Student: The target is an arsenate reductase / phosphotyrosine protein phosphatase from Pseudomonadota, possibly a single domain of it: MTRDRPYNVLFLCTGNSARSIMGEAIINRIGAGKFNGYSAGSMPKGEVHPLAINLLNKLNYDTGALRSKSWEEFTAAGAPELDFVFTVCDNAANEVCPIWPGQPMTAHWGLPDPAEAQGDEAQRALAFADTYRMLNNRIGIFASLPLASLDELSLQNRLNDIGRLKASAVPERA

The starting design is a 63-residue minibinder: QYDYKLFEKALKDYPEEFEEIYKKAKEKGKEGIVEVVDEALDKLPDELRKVMNAFMLYLADKI

Predicted structure:
């Protein structure tokens, strides 16, 4: 199978300030040339979390274009036609989503909210690092899939399996 | 501000593994740090994951 344009991938979370922002950044790096990454929120906070910005800057991302924004931008005329939508927090998986233009394939990739981590700023930064690594692993596997040659059911099953990858070592709530 | 004491014991326990991580991360630059760290975790005990988050942030500052 051949494809003439990059796949458009939306990471969706409630606040669009941490998990989905990091997902957008990661896929734009890992998938340069093959993917366009986006992020949005159902109840956007309006700002990207400072610890997400700090981590991404430390890893040499250009963070100037990252912003917290409503999922409504992706249902409007002129919005990119989405191929994939990943919900990265549990609330987003259970929320009523719009009918996305283009009817993208969706999967739930819920992760713990790093903004809820306890402790001083250093301990909280470690939670953001952990979230980044979990996203990077999932996105790396996704980007390696033969997307053009897998049938829809097989691809959906692979995406769902990626979402079940456990965080290492630390117990977490579903 | 990071507490680098979080990985000091692991450095003593796995000195060659951490030196290999450092050398590979220096070769790949900041953009490759996470890949190097995750690859190394396949060869290290799972309980070191949080320690490796601290080491990852330390590497990002040093490279």
């Amino acid at each position: 199978m051949t494809r003439d344009r990059p796949y458009n991938v939306l990471f969706l979370c409630t606040g669009n300030s941490a998990r989905s922002i990091m997902g957008e950044a990661i896929i734009n790096r890992i998938g340069a040339g093959k993917f366009n990454g986006y992020s949005a929120g159902s109840m956007p906070k309006g700002e990207v979390h400072p610890l997400a910005i700090n981590l991404l800057n430390k890893l040499n991302y250009d963070t100037g274009a990252l912003r917290s924004k409503s999922w409504e931008e992706f249902t409007a005329a002129g919005a990119p036609e989405l191929d994939f939508v990943f919900t990265v927090c549990d609330n987003a998986a259970n929320e009523v989503c719009p009918i996305w233009p283009g009817q993208p394939m969706t999967a739930h990739w819920g992760l713990p909210d790093p903004a809820e981590a306890q402790g001083d700023e250093a301990q909280r930064a470690l939670a953001f690092a952990d979230t980044y690594r979990m996203l990077n692993n999932r996105i790396g596997i996704f980007a390696s899939l033969p997307l053009a040659s897998l049938d829809e059911l097989s691809l959906q099953n692979r995406l769902n399996d990626i979402g079940r990858l456990k965080a290492s070592a630390v117990p977490e709530r579903a | 501000q990071y507490d680098y004491k979080l990985f000091e014991k692991a450095l003593k326990d796995y000195p060659e593994e951490f030196e290999e991580i450092y050398k590979k991360a220096k070769e790949k630059g900041k953009e490759g740090i996470v890949e190097v760290v995750d690859e190394a975790l396949d060869k290290l005990p799972d309980e070191l994951r949080k320690v490796m988050n601290a080491f990852m942030l330390y590497l990002a500052d040093k490279i």

Where do they meet?

Tutor: Binder helices 3 and 4 lie against a mostly helical site. It includes the target's R29, the stretch from L55 to the loop residue N60, and a helix face from A122 to N136, where small and hydrophobic residues sit beside D130 and R133. Every structure and outcome here comes from computation, not measurement. Each round is compared with the template, the best design so far.

Student: The first round is K30T. The binder's K30, in helix 3, rests against the target's L59 and N60. Does the variant outperform the template?

Tutor: No, it is predicted to do far worse, and no reliable bound arrangement emerges. Short, branched threonine may lack the reach that lets lysine lie along that surface.

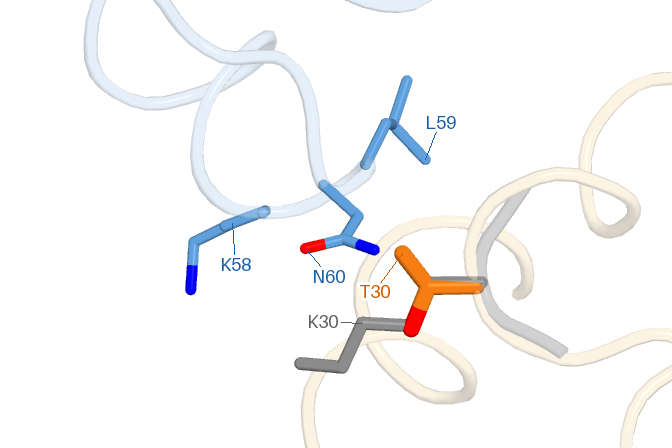
K30T, laid onto the earlier pose near target K58, L59 and N60, with the old side chain gray, the new one orange and target residues blue. Here and below, any dashes link polar atoms that lie close in one sampled model; the text goes by what most predictions agree on, which may be fewer bonds.

Student: Should E35D+D46E be kept? Neither E35 in helix 3 nor D46 in helix 4 has a steady contact with the target.

Tutor: Yes, the pair is predicted to boost binding and enters the template. D35 hydrogen-bonds to the target's N136, while E46 stays out of contact. The shorter acid may be better placed for that bond, but the substitutions come together, so neither can take the credit.

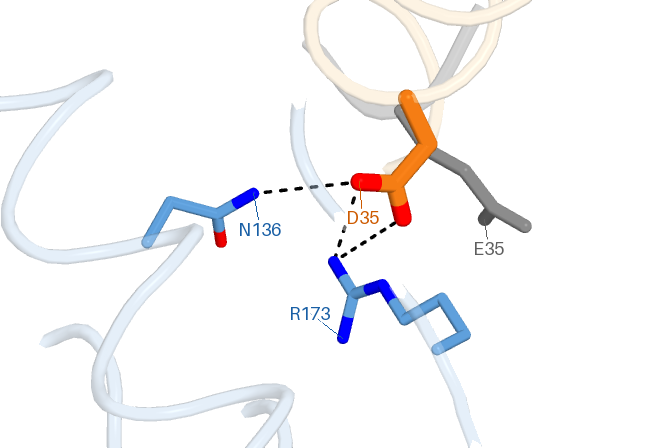
E35D, with target N136 and R173.

Student: What is the net effect of N53D? The binder's N53, in helix 4, packs against target A129 and D130 and hydrogen-bonds to D130 and R133.

Tutor: A predicted loss, with a shifted pose. D53 forms a salt bridge with R133, but it also puts a negative charge beside D130. Asparagine's neutral amide can both donate and accept hydrogen bonds, which probably suits these oppositely charged neighbors better.

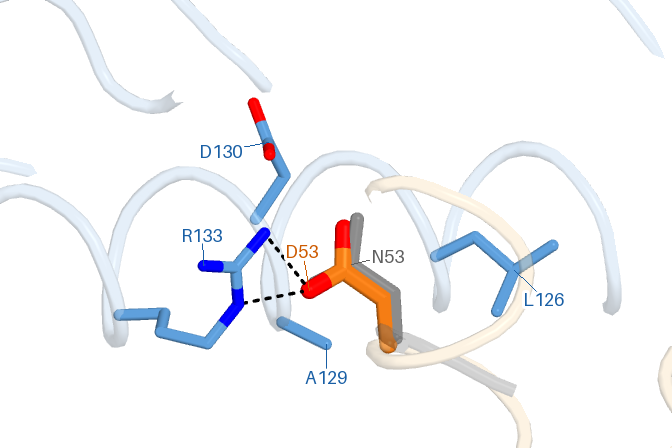
N53D, with target L126, A129, D130 and R133.

Student: Suppose M52Q+L57E is introduced in helix 4, where M52 leans on target R133 and L57 covers A125, L126 and A129. What happens?

Tutor: Predicted binding weakens sharply, and the binder has no dependable placement. Putting glutamate on a nonpolar patch is a plausible cause, since burying a charge is costly, though the glutamine could contribute too.

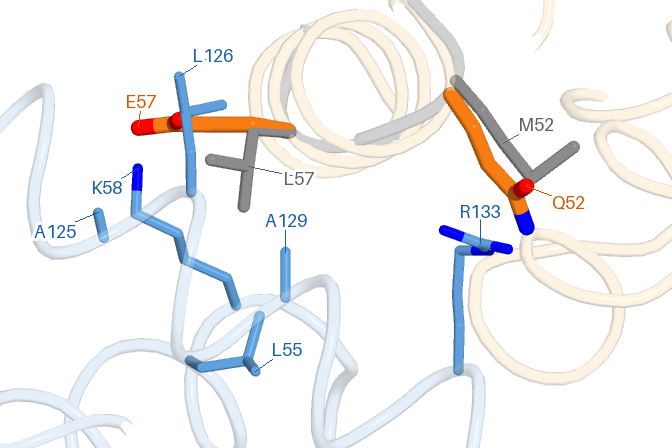
M52Q+L57E, laid onto the earlier pose, with target A125, L126, A129 and R133.

Student: The binder's E31, in helix 3, lies against target R29. Does E31D beat the template?

Tutor: No, it is predicted to underperform. D31 stays against R29, adds a salt bridge to it and hydrogen-bonds to the target's N60. Those contacts look favorable and do not explain the loss.

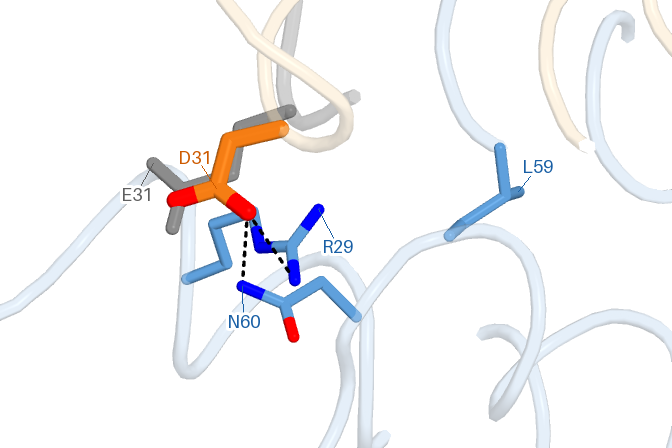
E31D, with target R29, L59 and N60.

Student: Should N53K go in? It replaces the amide that bonds to target D130 and R133.

Tutor: No, it is predicted to undermine binding severely, leaving no trustworthy pose. Lysine might complement D130, but it is longer and brings a positive charge toward R133. With both charges faring badly, this position appears to want a compact, neutral, polar residue.

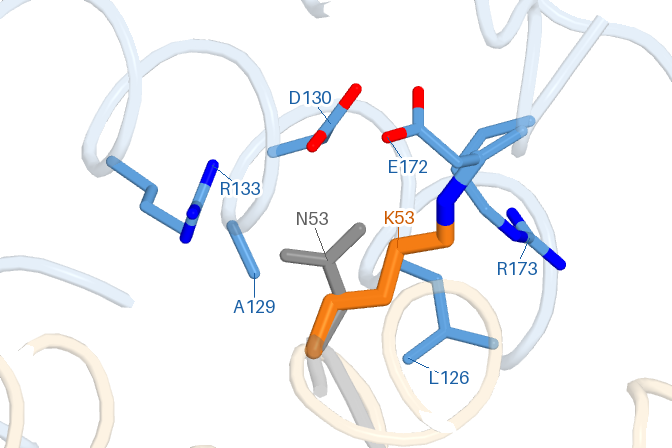
N53K, with target L126, A129, D130 and R133.

Student: What is the net effect of M56Y? In the template, M56 of helix 4 nestles against target A129, Y132 and R133.

Tutor: A large predicted loss, with no convincing complex to inspect. Tyrosine's rigid ring and polar hydroxyl may be hard to accommodate where flexible methionine fits.

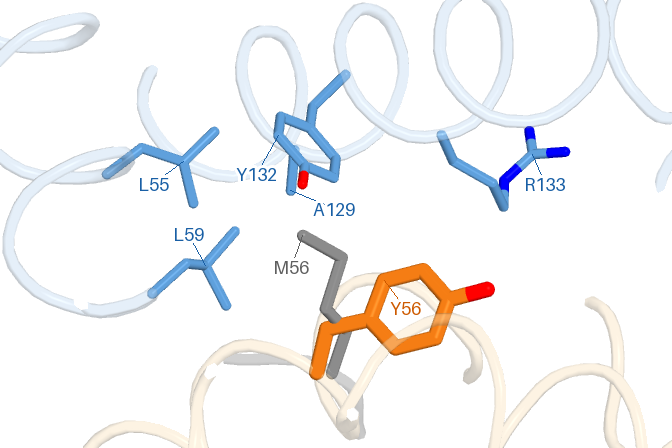
M56Y, with target L55, L59, A129, Y132 and R133.

Student: Suppose we make D38E. The binder's D38, in helix 3, has a salt bridge to target R133.

Tutor: Predicted binding hardly changes, so the template keeps D38. E38 makes the same salt bridge, suggesting that the flexible arginine can meet an acid of either length.

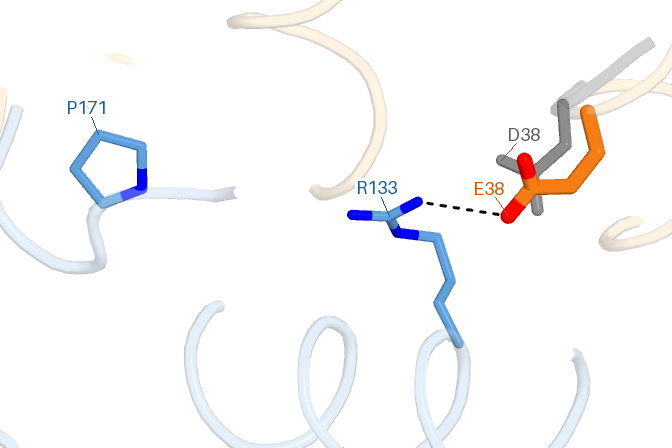
D38E, with target R133 and P171.

Student: The binder's M52 rests on target R133. Does M52A outperform the template?

Tutor: Yes, it is predicted to bind better and becomes the template. A52 still touches R133, and the binder's M56 now reaches target L55. Removing bulk may let helix 4 settle more snugly.

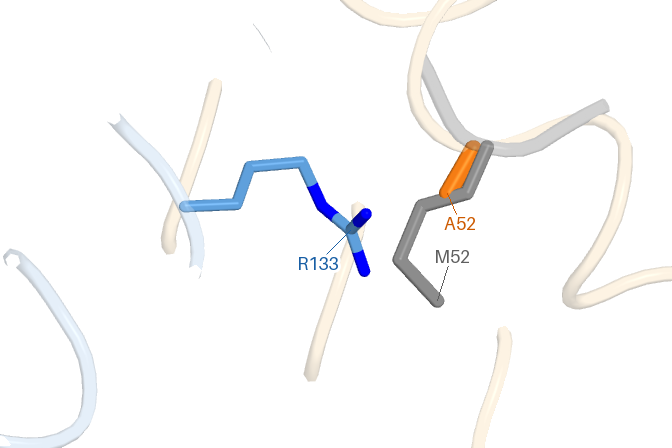
M52A, with target R133.

Student: Should A60E be adopted? The binder's A60, near the end of helix 4, sits against target K58.

Tutor: No, it is predicted to weaken binding. E60 touches K58 and L59 without forming a salt bridge, and the binder's M56 loses the contact it has with L59 in this template. The larger, charged side chain may disrupt hydrophobic packing for little electrostatic return.

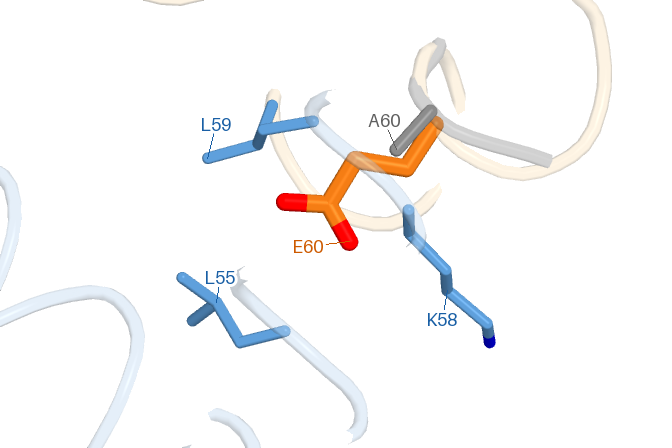
A60E, with target L55, K58 and L59.

Student: What is the net effect of E31D now that the template has A52? E31 still lies against target R29.

Tutor: Essentially none is predicted, and E31 stays. D31 again forms a salt bridge with R29, this time without the bond to N60. A substitution's effect can evidently vary with its background, but on neither template does the added bridge bring a gain.

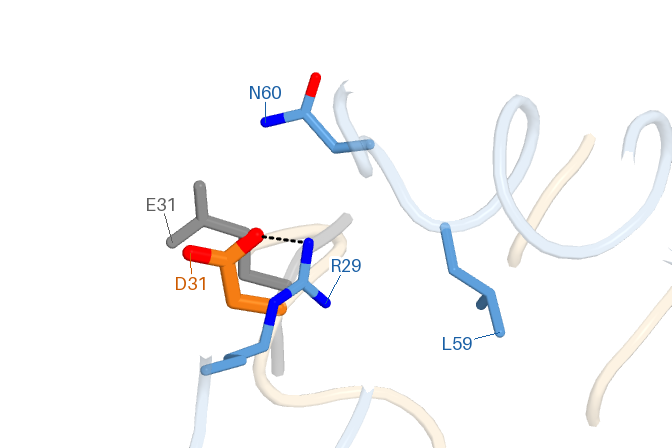
E31D, with target R29, L59 and N60.

Student: Suppose E31Y+A52I is introduced, changing binder residues that touch target R29 and R133, respectively.

Tutor: Binding is expected to weaken. Y31 remains against R29, I52 only grazes target R133 and A169, and the binder's M56 loses L59. Either the lost acid or the branched bulk at 52 could be responsible; this round cannot separate them.

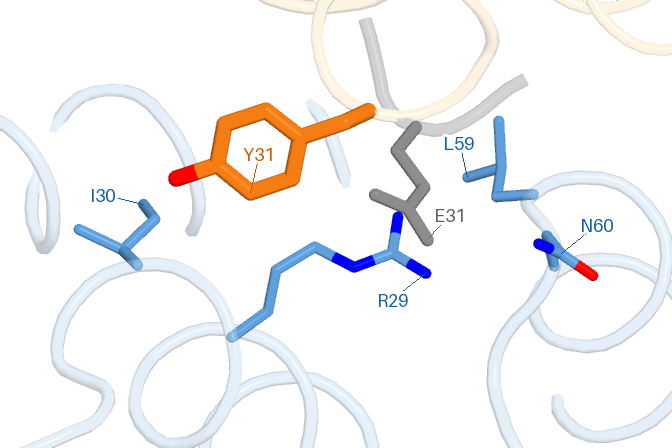
E31Y, with target R29, I30, L59 and N60.

Student: Does Y4M+K30L beat the template? Y4, in helix 1, touches target A122 and L126 and hydrogen-bonds to the A122 backbone. K30 lies on L59 and N60 and, in this template, bonds to the backbone of target K58.

Tutor: No, it is predicted to fall far behind. M4 keeps only L126, while L30 keeps its packing but loses the hydrogen bond. The binder's D35 also lets go of N136, and M56 of L55 and L59. Neither new side chain can donate a hydrogen bond, so lost backbone anchors may loosen the whole interface, though each one's share is unknown.

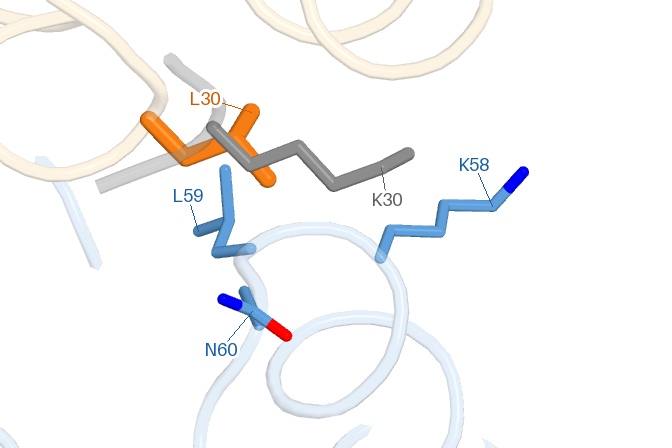
K30L, with target K58, L59 and N60.

Student: Should D35E+M56F go in? D35 bonds to target N136, and M56 contacts L55, L59, A129, Y132 and R133.

Tutor: It is optional, as predicted binding is about the same, and the template stands. E35 loses the bond, while F56 keeps all of methionine's partners. The effects might be small or might cancel. A ring can apparently fit at 56, so tyrosine's earlier trouble may lie in its hydroxyl, or in that template's bulkier M52.

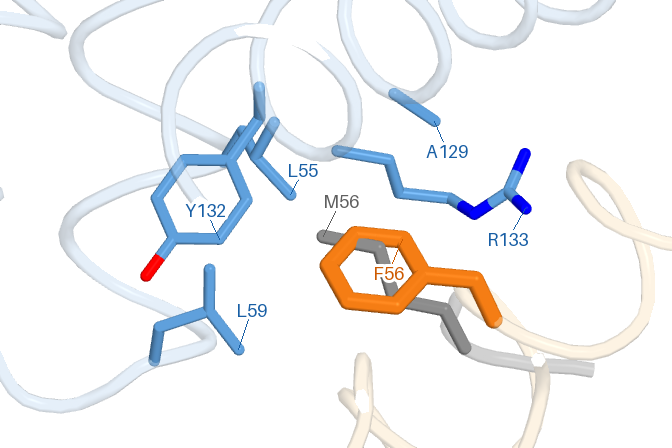
M56F, with target L55, L59, A129, Y132 and R133.

Student: What is the net effect of E31L, which replaces the acid lying against target R29?

Tutor: A large predicted loss. L31 touches target R29 and I30, but the binder's D35 loses its bond to N136. Extra nonpolar contact seems a poor exchange for a negative charge near arginine.

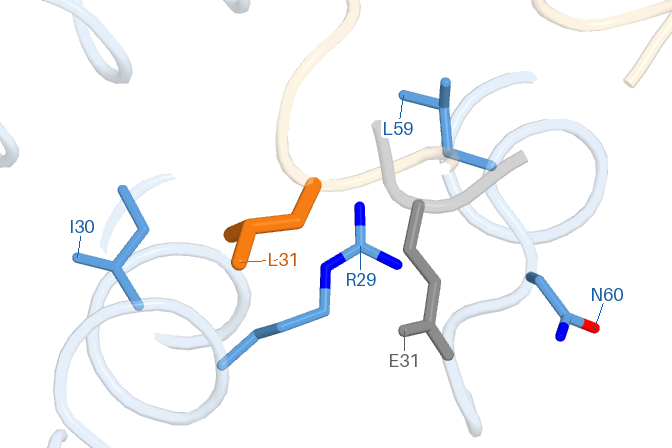
E31L, with target R29, I30, L59 and N60.

Student: Suppose E31Y is made alone, at that same contact with R29.

Tutor: Binding is predicted to weaken. Y31 still lies against R29, so contact alone seems insufficient, and the missing charge is again a likely reason. This substitution could account for the loss with E31Y+A52I, leaving isoleucine's own effect unsettled.

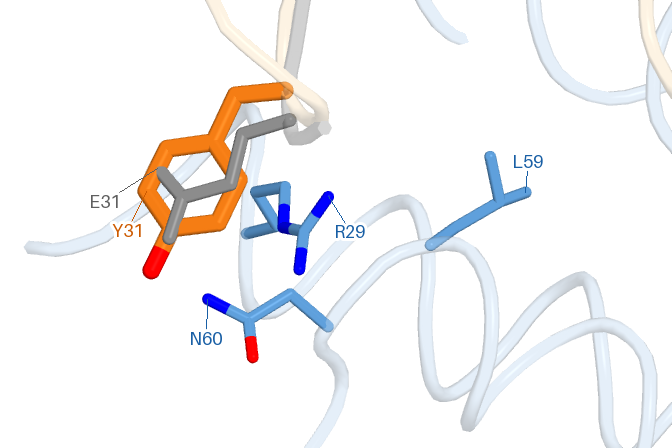
E31Y, with target R29, L59 and N60.

Student: Which design comes out best overall?

Tutor: The one carrying E35D+D46E+M52A, which has a confidently modelled interface and is predicted to bind far better than the start: QYDYKLFEKALKDYPEEFEEIYKKAKEKGKEGIVDVVDEALDKLPEELRKVANAFMLYLADKI

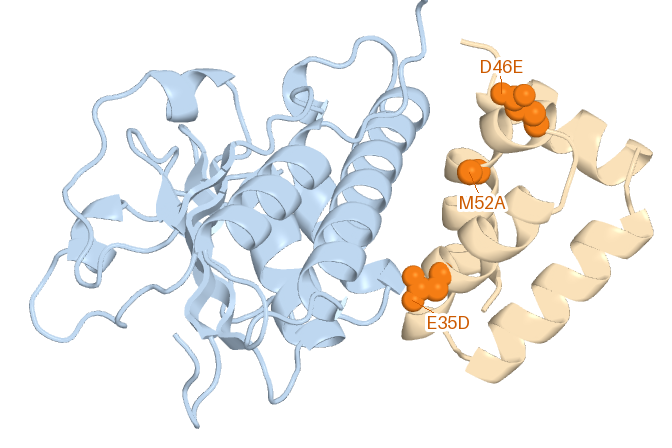
The whole final complex, with the target pale blue, the binder pale orange and side chains that differ from the start as orange spheres.

Student: So what does this target want from a binder?

Tutor: The predictions favor a hydrophobic center on helix 4. Methionine at binder position 56, or perhaps phenylalanine, spans target L55, L59, A129 and Y132, while leucine at 57 covers A125, L126 and A129. Small alanines suit positions 52 and 60, and neutral asparagine at 53 links target D130 and R133.

Around that center, they favor an acid at 31 near target R29, preferably glutamate, and either acid at 38 for R133. The binder's D35 bonds to N136 and its D61 pairs with K58, though neither is tested alone. K30 and Y4 are worth keeping for their bonds to the target backbone, with Y4's evidence coming only from a paired change.

They disfavor a charge at 53, glutamate at 60 and probably 57, leucine or tyrosine at 31, threonine at 30, and tyrosine at 56. An added salt bridge is no guarantee of better predicted binding, particularly when it brings like charges together.